# A helical minibinder against a Knr4/Smi1-like domain

The starting design, an 89-residue minibinder, lay with its first and fourth helices against a Knr4/Smi1-like domain-containing protein from Bacteroidota. All structures and outcomes described here were computed, not measured.

Target sequence: MIDITEFKENLGLAEIPVELEKLIYFQNNISSYENYSQGFGVTIDDKLGLKSWSEDKNFLARLFPIAQANGSGSFYTIWNDGTDKALNQMPIVVFGDEDGVHIVAENILQLLHLLTYDTEISIEFDTVYFYRDEDDYEESEDLHEYLKWMAGDYHLSQIEEPDELIKTAQDKYKEPFEQWFGQYFGY

Starting binder sequence: LSRRERRRVKRRRRRIRRFLEFFQEFVEEHKGSLSELIDEFRELLEMFAEIFDSAEDLDEEEFAKFFDDESFKQFIKRLAKIYMKLKKQ

The predicted pose of the binder on its target:
């Protein structure tokens, strides 16, 4: 169970996107951690994964980790790119546990759309994509409840081309993210 | 190990192999360089490759035990940080 007050306090945020409030409600009351999209769940994260990359306060201040991305411990974070925009319009980055760091969505709603694919995101050092071995795939227990919510609240159907969504987000945000992120590794 | 855990170890093993292949190509592209940073990277990568090769025949349970998750993560992050510095040169 995710306590929404504790979640906000941990991120240092007085408010969070309504999309994320609704996702926390869904995870707590309709489904459970990892049961509506493979390897995914909202977490309260103390930034230990981020601190393994850098402990610089300016680095940490622009990243808001919100969820586990796969069963290996990779995680999703909101990235404040320094432009003037609402939190729900800020891009989403995945931090690979033993892999690279990548832009994956233009905003939180796009992340929720990726989750409809019901497949663990594949993260490599220089690329990120979705791969599903159809011979070994079984739907998450609550996938259809999740799809019903997405259709009802956001008029989104199950995504057909998740890698195209990632590409579109990367076309917009990859270069500025890499320029910003790279500042914290000694140049 | 459960079936799920074995699958995660198999994926981790494959990712490490791809990691090594990627960085070995990067080092080959820079083998004429006189940079101290490329020399440090090459030495770390060679040491890591030797350790990984010694574990090539281990099953998933033995492999997971042989490679300490935390030490390995720190090693990968060090290589990634050096690579990012070199990529900017």
């Amino acid at each position: 169970m995710i306590d929404i007050t504790e979640f906000k306090e941990n991120l240092g945020l007085a408010e969070i996107p309504v999309e994320l409030e609704k996702l926390i409600y869904f995870q707590n009351n309709i489904s459970s951690y990892e049961n509506y999209s493979q390897g995914f769940g909202v977490t309260i994260d103390d930034k230990l994964g981020l601190k393994s990359w850098s402990e610089d306060k300016n680095f940490l201040a622009r990243l808001f980790p919100i969820a586990q991305a796969n069963g290996s411990g990779s995680f999703y974070t909101i990235w404040n790119d320094g432009t003037d925009k609402a939190l729900n319009q800020m891009p989403i980055v995945v931090f690979g546990d033993e892999d690279g760091v990548h832009i994956v969505a233009e905003n939180i709603l796009q992340l929720l759309h990726l989750l409809t694919y019901d497949t663990e995101i594949s993260i490599e050092f220089d690329t990120v994509y979705f791969y599903r071995d159809e011979d070994d795939y079984e739907e998450s227990e609550d996938l259809h409840e999740y799809l019903k919510w997405m259709a009802g609240d956001y008029h989104l159907s199950q995504i057909e081309e998740p890698d195209e969504l990632i590409k579109t987000a990367q076309d917009k945000y990859k270069e500025p993210f890499e320029q910003w992120f790279g500042q914290y590794f000694g140049y | 190990l459960s079936r799920r855990e074995r699958r995660r170890v198999k994926r981790r093993r494959r990712r490490i192999r791809r990691f090594l292949e990627f960085f070995q190509e990067f080092v080959e592209e820079h083998k004429g360089s006189l940079s101290e940073l490329i020399d440090e990277f090459r030495e770390l990568l060679e040491m890591f490759a030797e350790i990984f090769d010694s574990a090539e025949d281990l099953d998933e349970e033995e492999f997971a035990k042989f490679f300490d998750d935390e030490s390995f993560k720190q090693f990968i992050k060090r290589l990634a940080k050096i690579y990012m510095k070199l990529k900017k040169q």

Arginines along helix 1 formed salt bridges with the target's Glu34, Glu98, Glu120, Glu124 and Asp136, while Lys73 on helix 4 paired with target Asp97. The binder's Phe19, Phe22, Phe23, Ala80 and Tyr83 gathered around target Phe125. Each variant carried mutations in the binder and was compared with the current lead, initially this design.

## The target's Glu124 and the binder's fourth helix

The first variant changed arginine 18 to proline and lysine 81 to arginine, and was predicted to bind more weakly. Arg18 had formed a salt bridge with target Glu124 and a hydrogen bond with target Tyr129, whereas Lys81 had no regular partner. Proline lacks charge and disrupts helices, making it the likelier cause, but the variant could not be placed reliably.

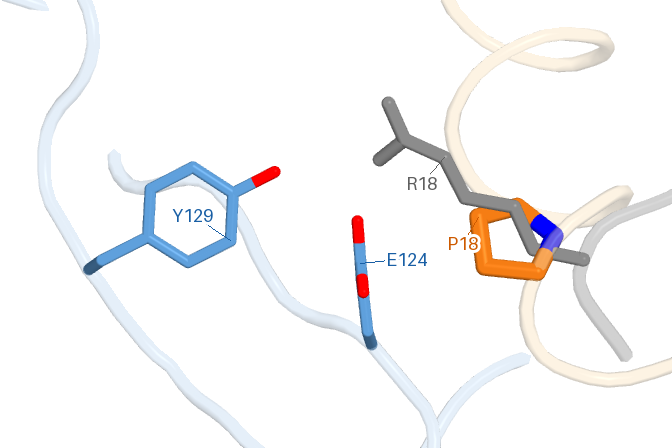
Arginine 18 to proline, overlaid on the earlier pose, with the old side chain gray, the new one orange and target Glu124 and Tyr129 blue. Only one of the repeated predictions is pictured each time, with dashes for its possible hydrogen bonds; some don't hold up in repeat predictions, and the text doesn't count them.

Mutating arginine 18 to glutamate and tyrosine 83 to alanine left predicted binding about unchanged. Facing target Glu124 with a like charge and removing a ring from target Phe125 might both have seemed costly. With the pose uncertain, the contacts offered no explanation, and the lead stayed.

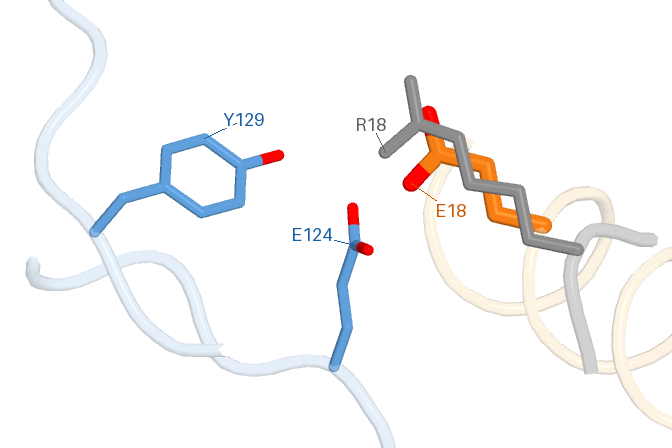
Arginine 18 to glutamate, with target Glu124 and Tyr129.

With lysine 77 to glutamate and tyrosine 83 to isoleucine, the binder was less likely to bind, by the model. Lys77 had grazed target Ser52, Trp53 and Asp97, and Tyr83 had rested against Phe125. Repulsion from Asp97 or poorer packing could have contributed, though no dependable pose emerged.

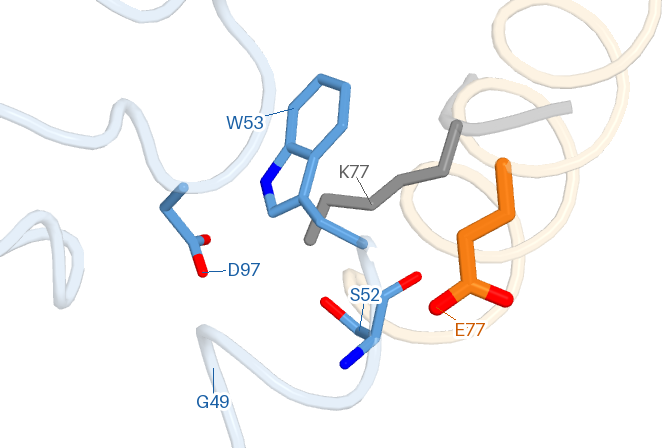
Lysine 77 to glutamate, overlaid on the earlier pose, with target Ser52, Trp53 and Asp97.

## Around the target's Phe125

Changing methionine 84 to lysine was predicted to tighten binding, and this variant became the current lead. Methionine had only brushed target Tyr187. Lysine formed a salt bridge with target Asp99 and lay against Phe125, probably suiting the spot because it combines a hydrocarbon stem with a charged tip.

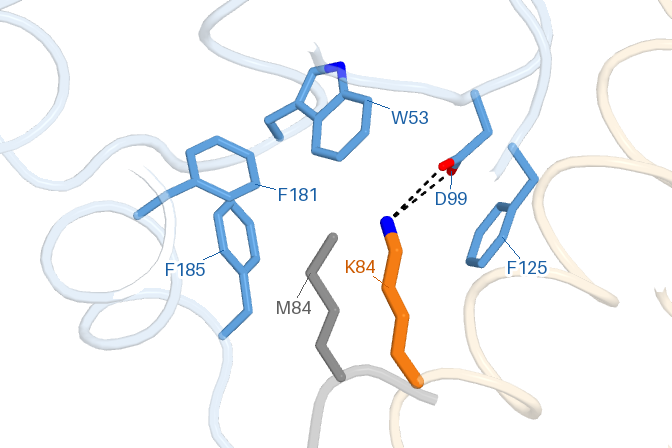
Methionine 84 to lysine, with target residues including Asp99 and Phe125.

Next came phenylalanine 22 to lysine, which was also expected to bind more tightly and was carried forward. The ring had leaned on target Phe125 and Asp126. Lysine kept that packing and added salt bridges to target Glu124 and Asp126, apparently a better match for the acidic rim around Phe125.

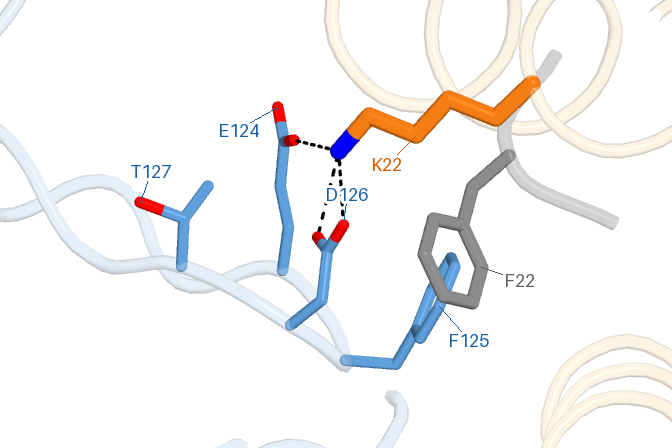
Phenylalanine 22 to lysine, with target Glu124, Phe125 and Asp126.

Arginine 15 to tyrosine gave weaker predicted binding. Tyrosine retained contact with target Glu124, reached Phe125 and hydrogen-bonded to its backbone, but gave up the arginine's salt bridge to target Glu98. The charge pair seemed to be worth more than the added packing.

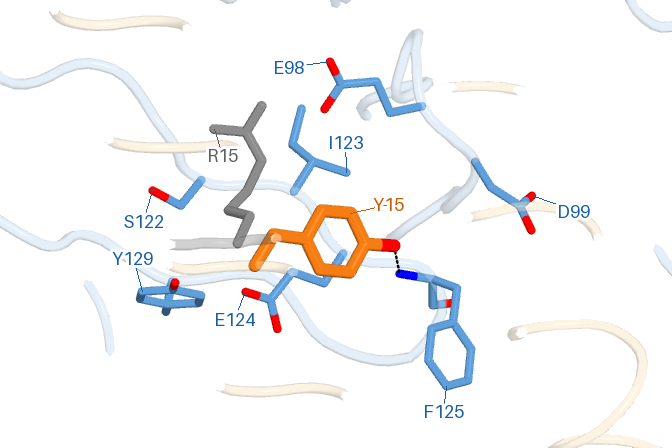
Arginine 15 to tyrosine, with target residues including Glu98, Glu124 and Phe125.

## Charged side chains along the two helices

A variant combining arginine 12 to methionine with lysine 73 to aspartate was far less likely to bind, by the model. Arg12 had paired with target Glu98, and Lys73 with Asp97. The new pose was unresolved, but removing positive charges and placing an acid beside this acidic loop was a plausible cause.

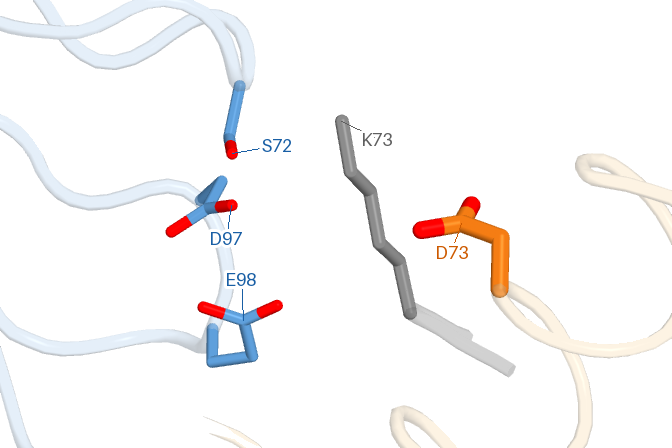
Lysine 73 to aspartate, with target Ser72, Asp97 and Glu98.

Arginine 3 to glutamate, together with arginine 15 to methionine, made predicted binding much weaker. The arginines had bridged to target Glu138 and Glu98, respectively, and neither replacement could do so. The model found no convincing placement, and the two effects could not be separated.

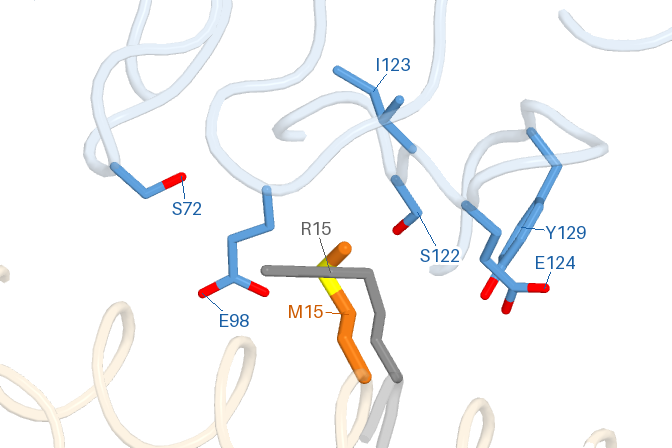
Arginine 15 to methionine, with target residues including Glu98 and Glu124.

The single mutation arginine 18 to glutamine was predicted to bind more weakly. Arginine had packed against target Glu124 and Tyr129, forming a salt bridge with one and a hydrogen bond with the other. Glutamine only skimmed Glu124, suggesting that polarity alone did not replace arginine's reach and charge.

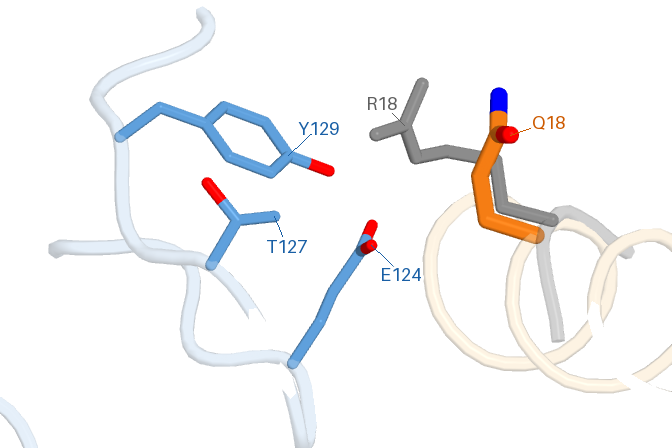
Arginine 18 to glutamine, with target Glu124, Thr127 and Tyr129.

When lysine 10 to alanine was paired with lysine 22 to arginine, the modelled likelihood of binding fell sharply. Alanine lost the salt bridge to target Asp136. Arg22 preserved the bridges to target Glu124 and Asp126 but not the packing against Phe125 and Asp126, so either mutation could have been responsible.

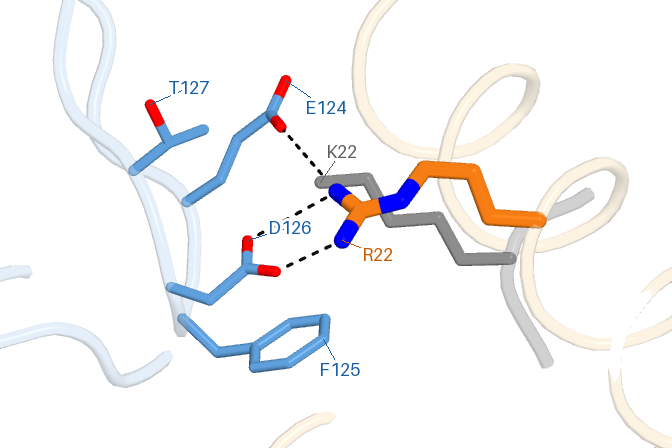
Lysine 22 to arginine, with target Glu124, Phe125 and Asp126.

## The target's Glu98 and Gly71 loops

Phenylalanine 72 to arginine and alanine 80 to valine together yielded tighter predicted binding and a new lead. Phe72 had made no lasting contact, whereas arginine formed a salt bridge with target Glu98. Valine kept alanine's contact with target Phe125 and extended to Asp99. Both the added charge and the fuller packing may have helped.

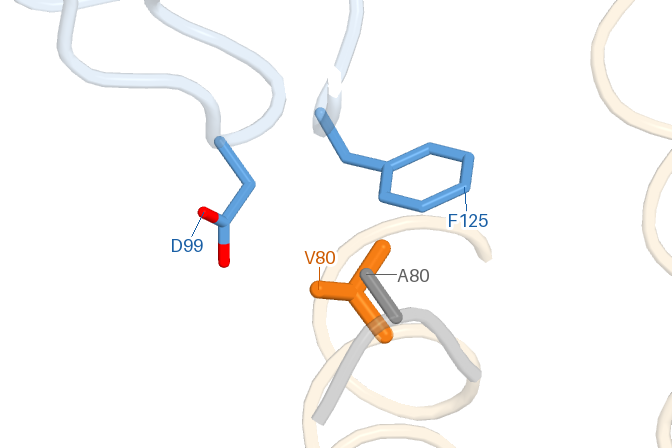
Alanine 80 to valine, with target Asp99 and Phe125.

The variant with arginine 8 to alanine and lysine 87 to methionine was more likely to bind, by the model, and took over as lead. Arg8 had lain against target Gly71 and bridged to Glu120; alanine just grazed Ser72. Position 87 had no persistent partner before or after. The pose shifted, and the binder's Arg7 left target Asp136 to engage Gln38 and Glu120. A smaller residue at position 8 may have permitted this reseating, although neither mutation was tested alone.

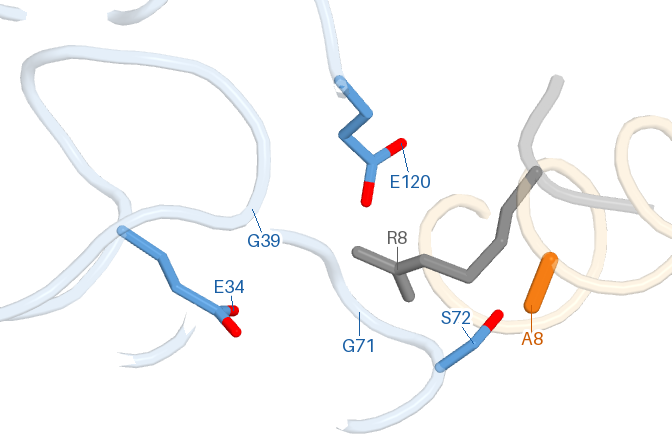
Arginine 8 to alanine, with target residues including Gly71, Ser72 and Glu120.

## The target's Glu124, Phe125 and Tyr129

Arginine 12 to histidine with arginine 18 to histidine was predicted to bind far more weakly. Position 12 lost what had become a faint contact with target Glu98. His18 touched target Glu124 and hydrogen-bonded to Asp126, but the salt bridge and the hold on Tyr129 were gone, probably because histidine is shorter and mostly neutral.

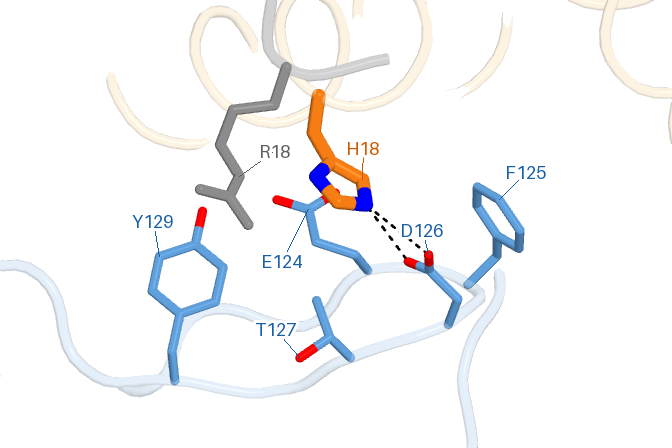
Arginine 18 to histidine, with target residues including Glu124, Asp126 and Tyr129.

For tyrosine 83 to methionine, the model indicated much weaker binding. The tyrosine had sat against target Phe125, which methionine scarcely reached. Aromatic packing appeared valuable in this lead, although the earlier variant containing Ala83 had shown no net loss, in a doubtful pose.

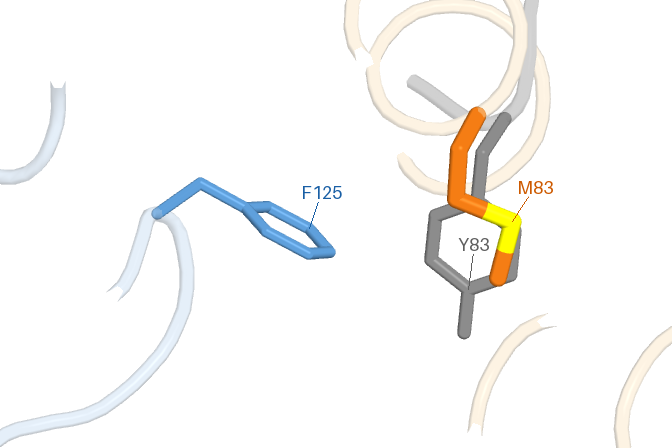
Tyrosine 83 to methionine, with target Phe125.

On its own, arginine 18 to histidine weakened predicted binding. Histidine still lay against target Glu124, but a hydrogen bond replaced the salt bridge and contact with Tyr129 disappeared. The loss was smaller than with both histidines, implying that position 12 mattered despite its faint contact.

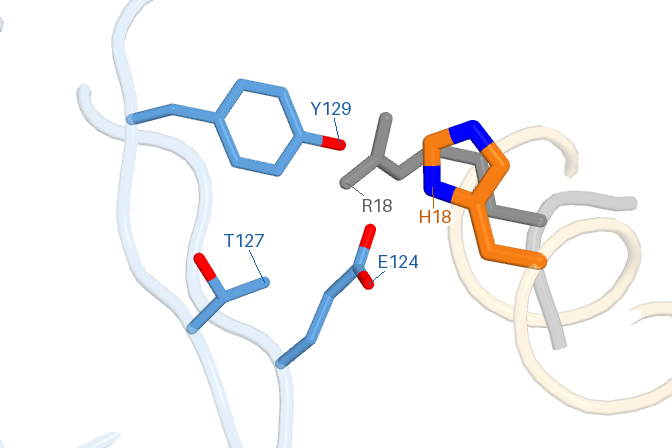
Arginine 18 to histidine, with target Glu124, Thr127 and Tyr129.

## The target's Asp136 and Tyr131

Lysine 10 to glycine left the binder far less likely to bind, by the model. Lysine had paired with target Asp136, a bridge also lost in the variant containing Ala10. Glycine may additionally have loosened the helix, though no trustworthy pose was obtained.

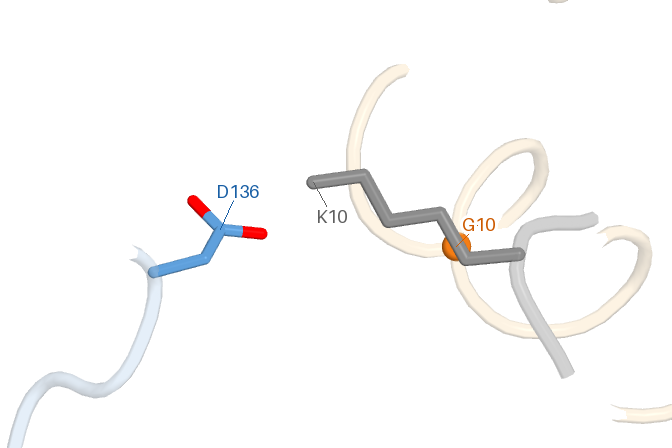
Lysine 10 to glycine, overlaid on the earlier pose, with target Asp136.

Mutating arginine 6 to asparagine and arginine 14 to leucine produced far weaker predicted binding. Arg6 had only brushed target Asp136, while Arg14 had hydrogen-bonded to Ser122 and Tyr129 and rested on Tyr131. Leucine cannot supply those hydrogen bonds, making it the stronger suspect, but the pose was uncertain and the mutations were not separated.

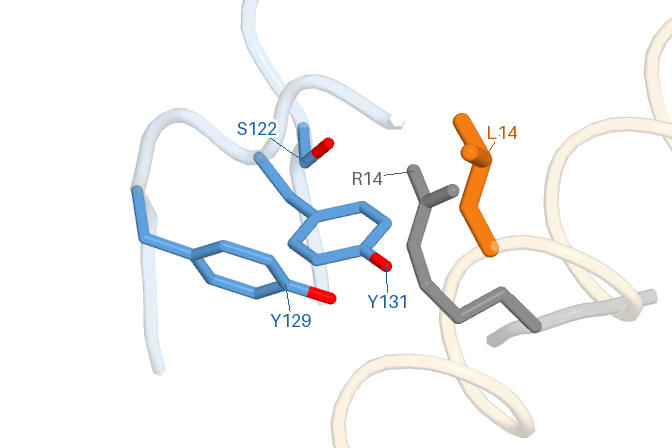
Arginine 14 to leucine, with target Ser122, Tyr129 and Tyr131.

## The whole interface

The best design carried Ala8, Lys22, Arg72, Val80, Lys84 and Met87. It was predicted to bind far more tightly than the starting design, with a confidently modelled interface.

Final binder sequence: LSRRERRAVKRRRRRIRRFLEKFQEFVEEHKGSLSELIDEFRELLEMFAEIFDSAEDLDEEEFAKFFDDESRKQFIKRLVKIYKKLMKQ

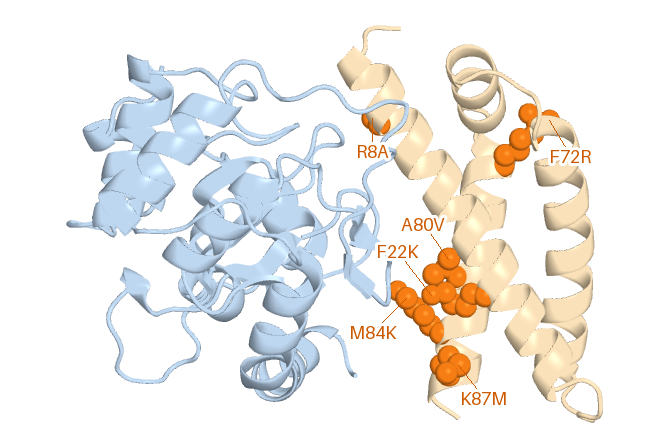
The final complex, with the target pale blue, the binder pale orange and the side chains that differ from the start as orange spheres.

The predictions favor long, positively charged side chains facing this acidic target. On helix 1, Arg3, Arg4, Lys10 and Arg15 met the target's Glu138, Glu34, Asp136 and Asp97/Glu98, respectively, while Arg7 and Arg11 shared Glu120. Arginines at 14 and 18 combined hydrogen bonding with packing around target Tyr129, and Arg18 also paired with Glu124.

Around target Phe125, the predictions favor a nonpolar cluster of the binder's Phe19, Phe23, Val80 and Tyr83, bordered by lysines at 22 and 84 that reach target Asp126 and Asp99. Position 8 accommodated a small residue, so not every arginine was needed.

The changes to avoid, by these predictions, are shortening or neutralizing the side chains at 10, 15 and 18, and trading the ring at 83 for methionine. Less certainly, because the evidence came from paired mutations, the model also disfavors leucine at 14 and acids at 3, 73 and 77.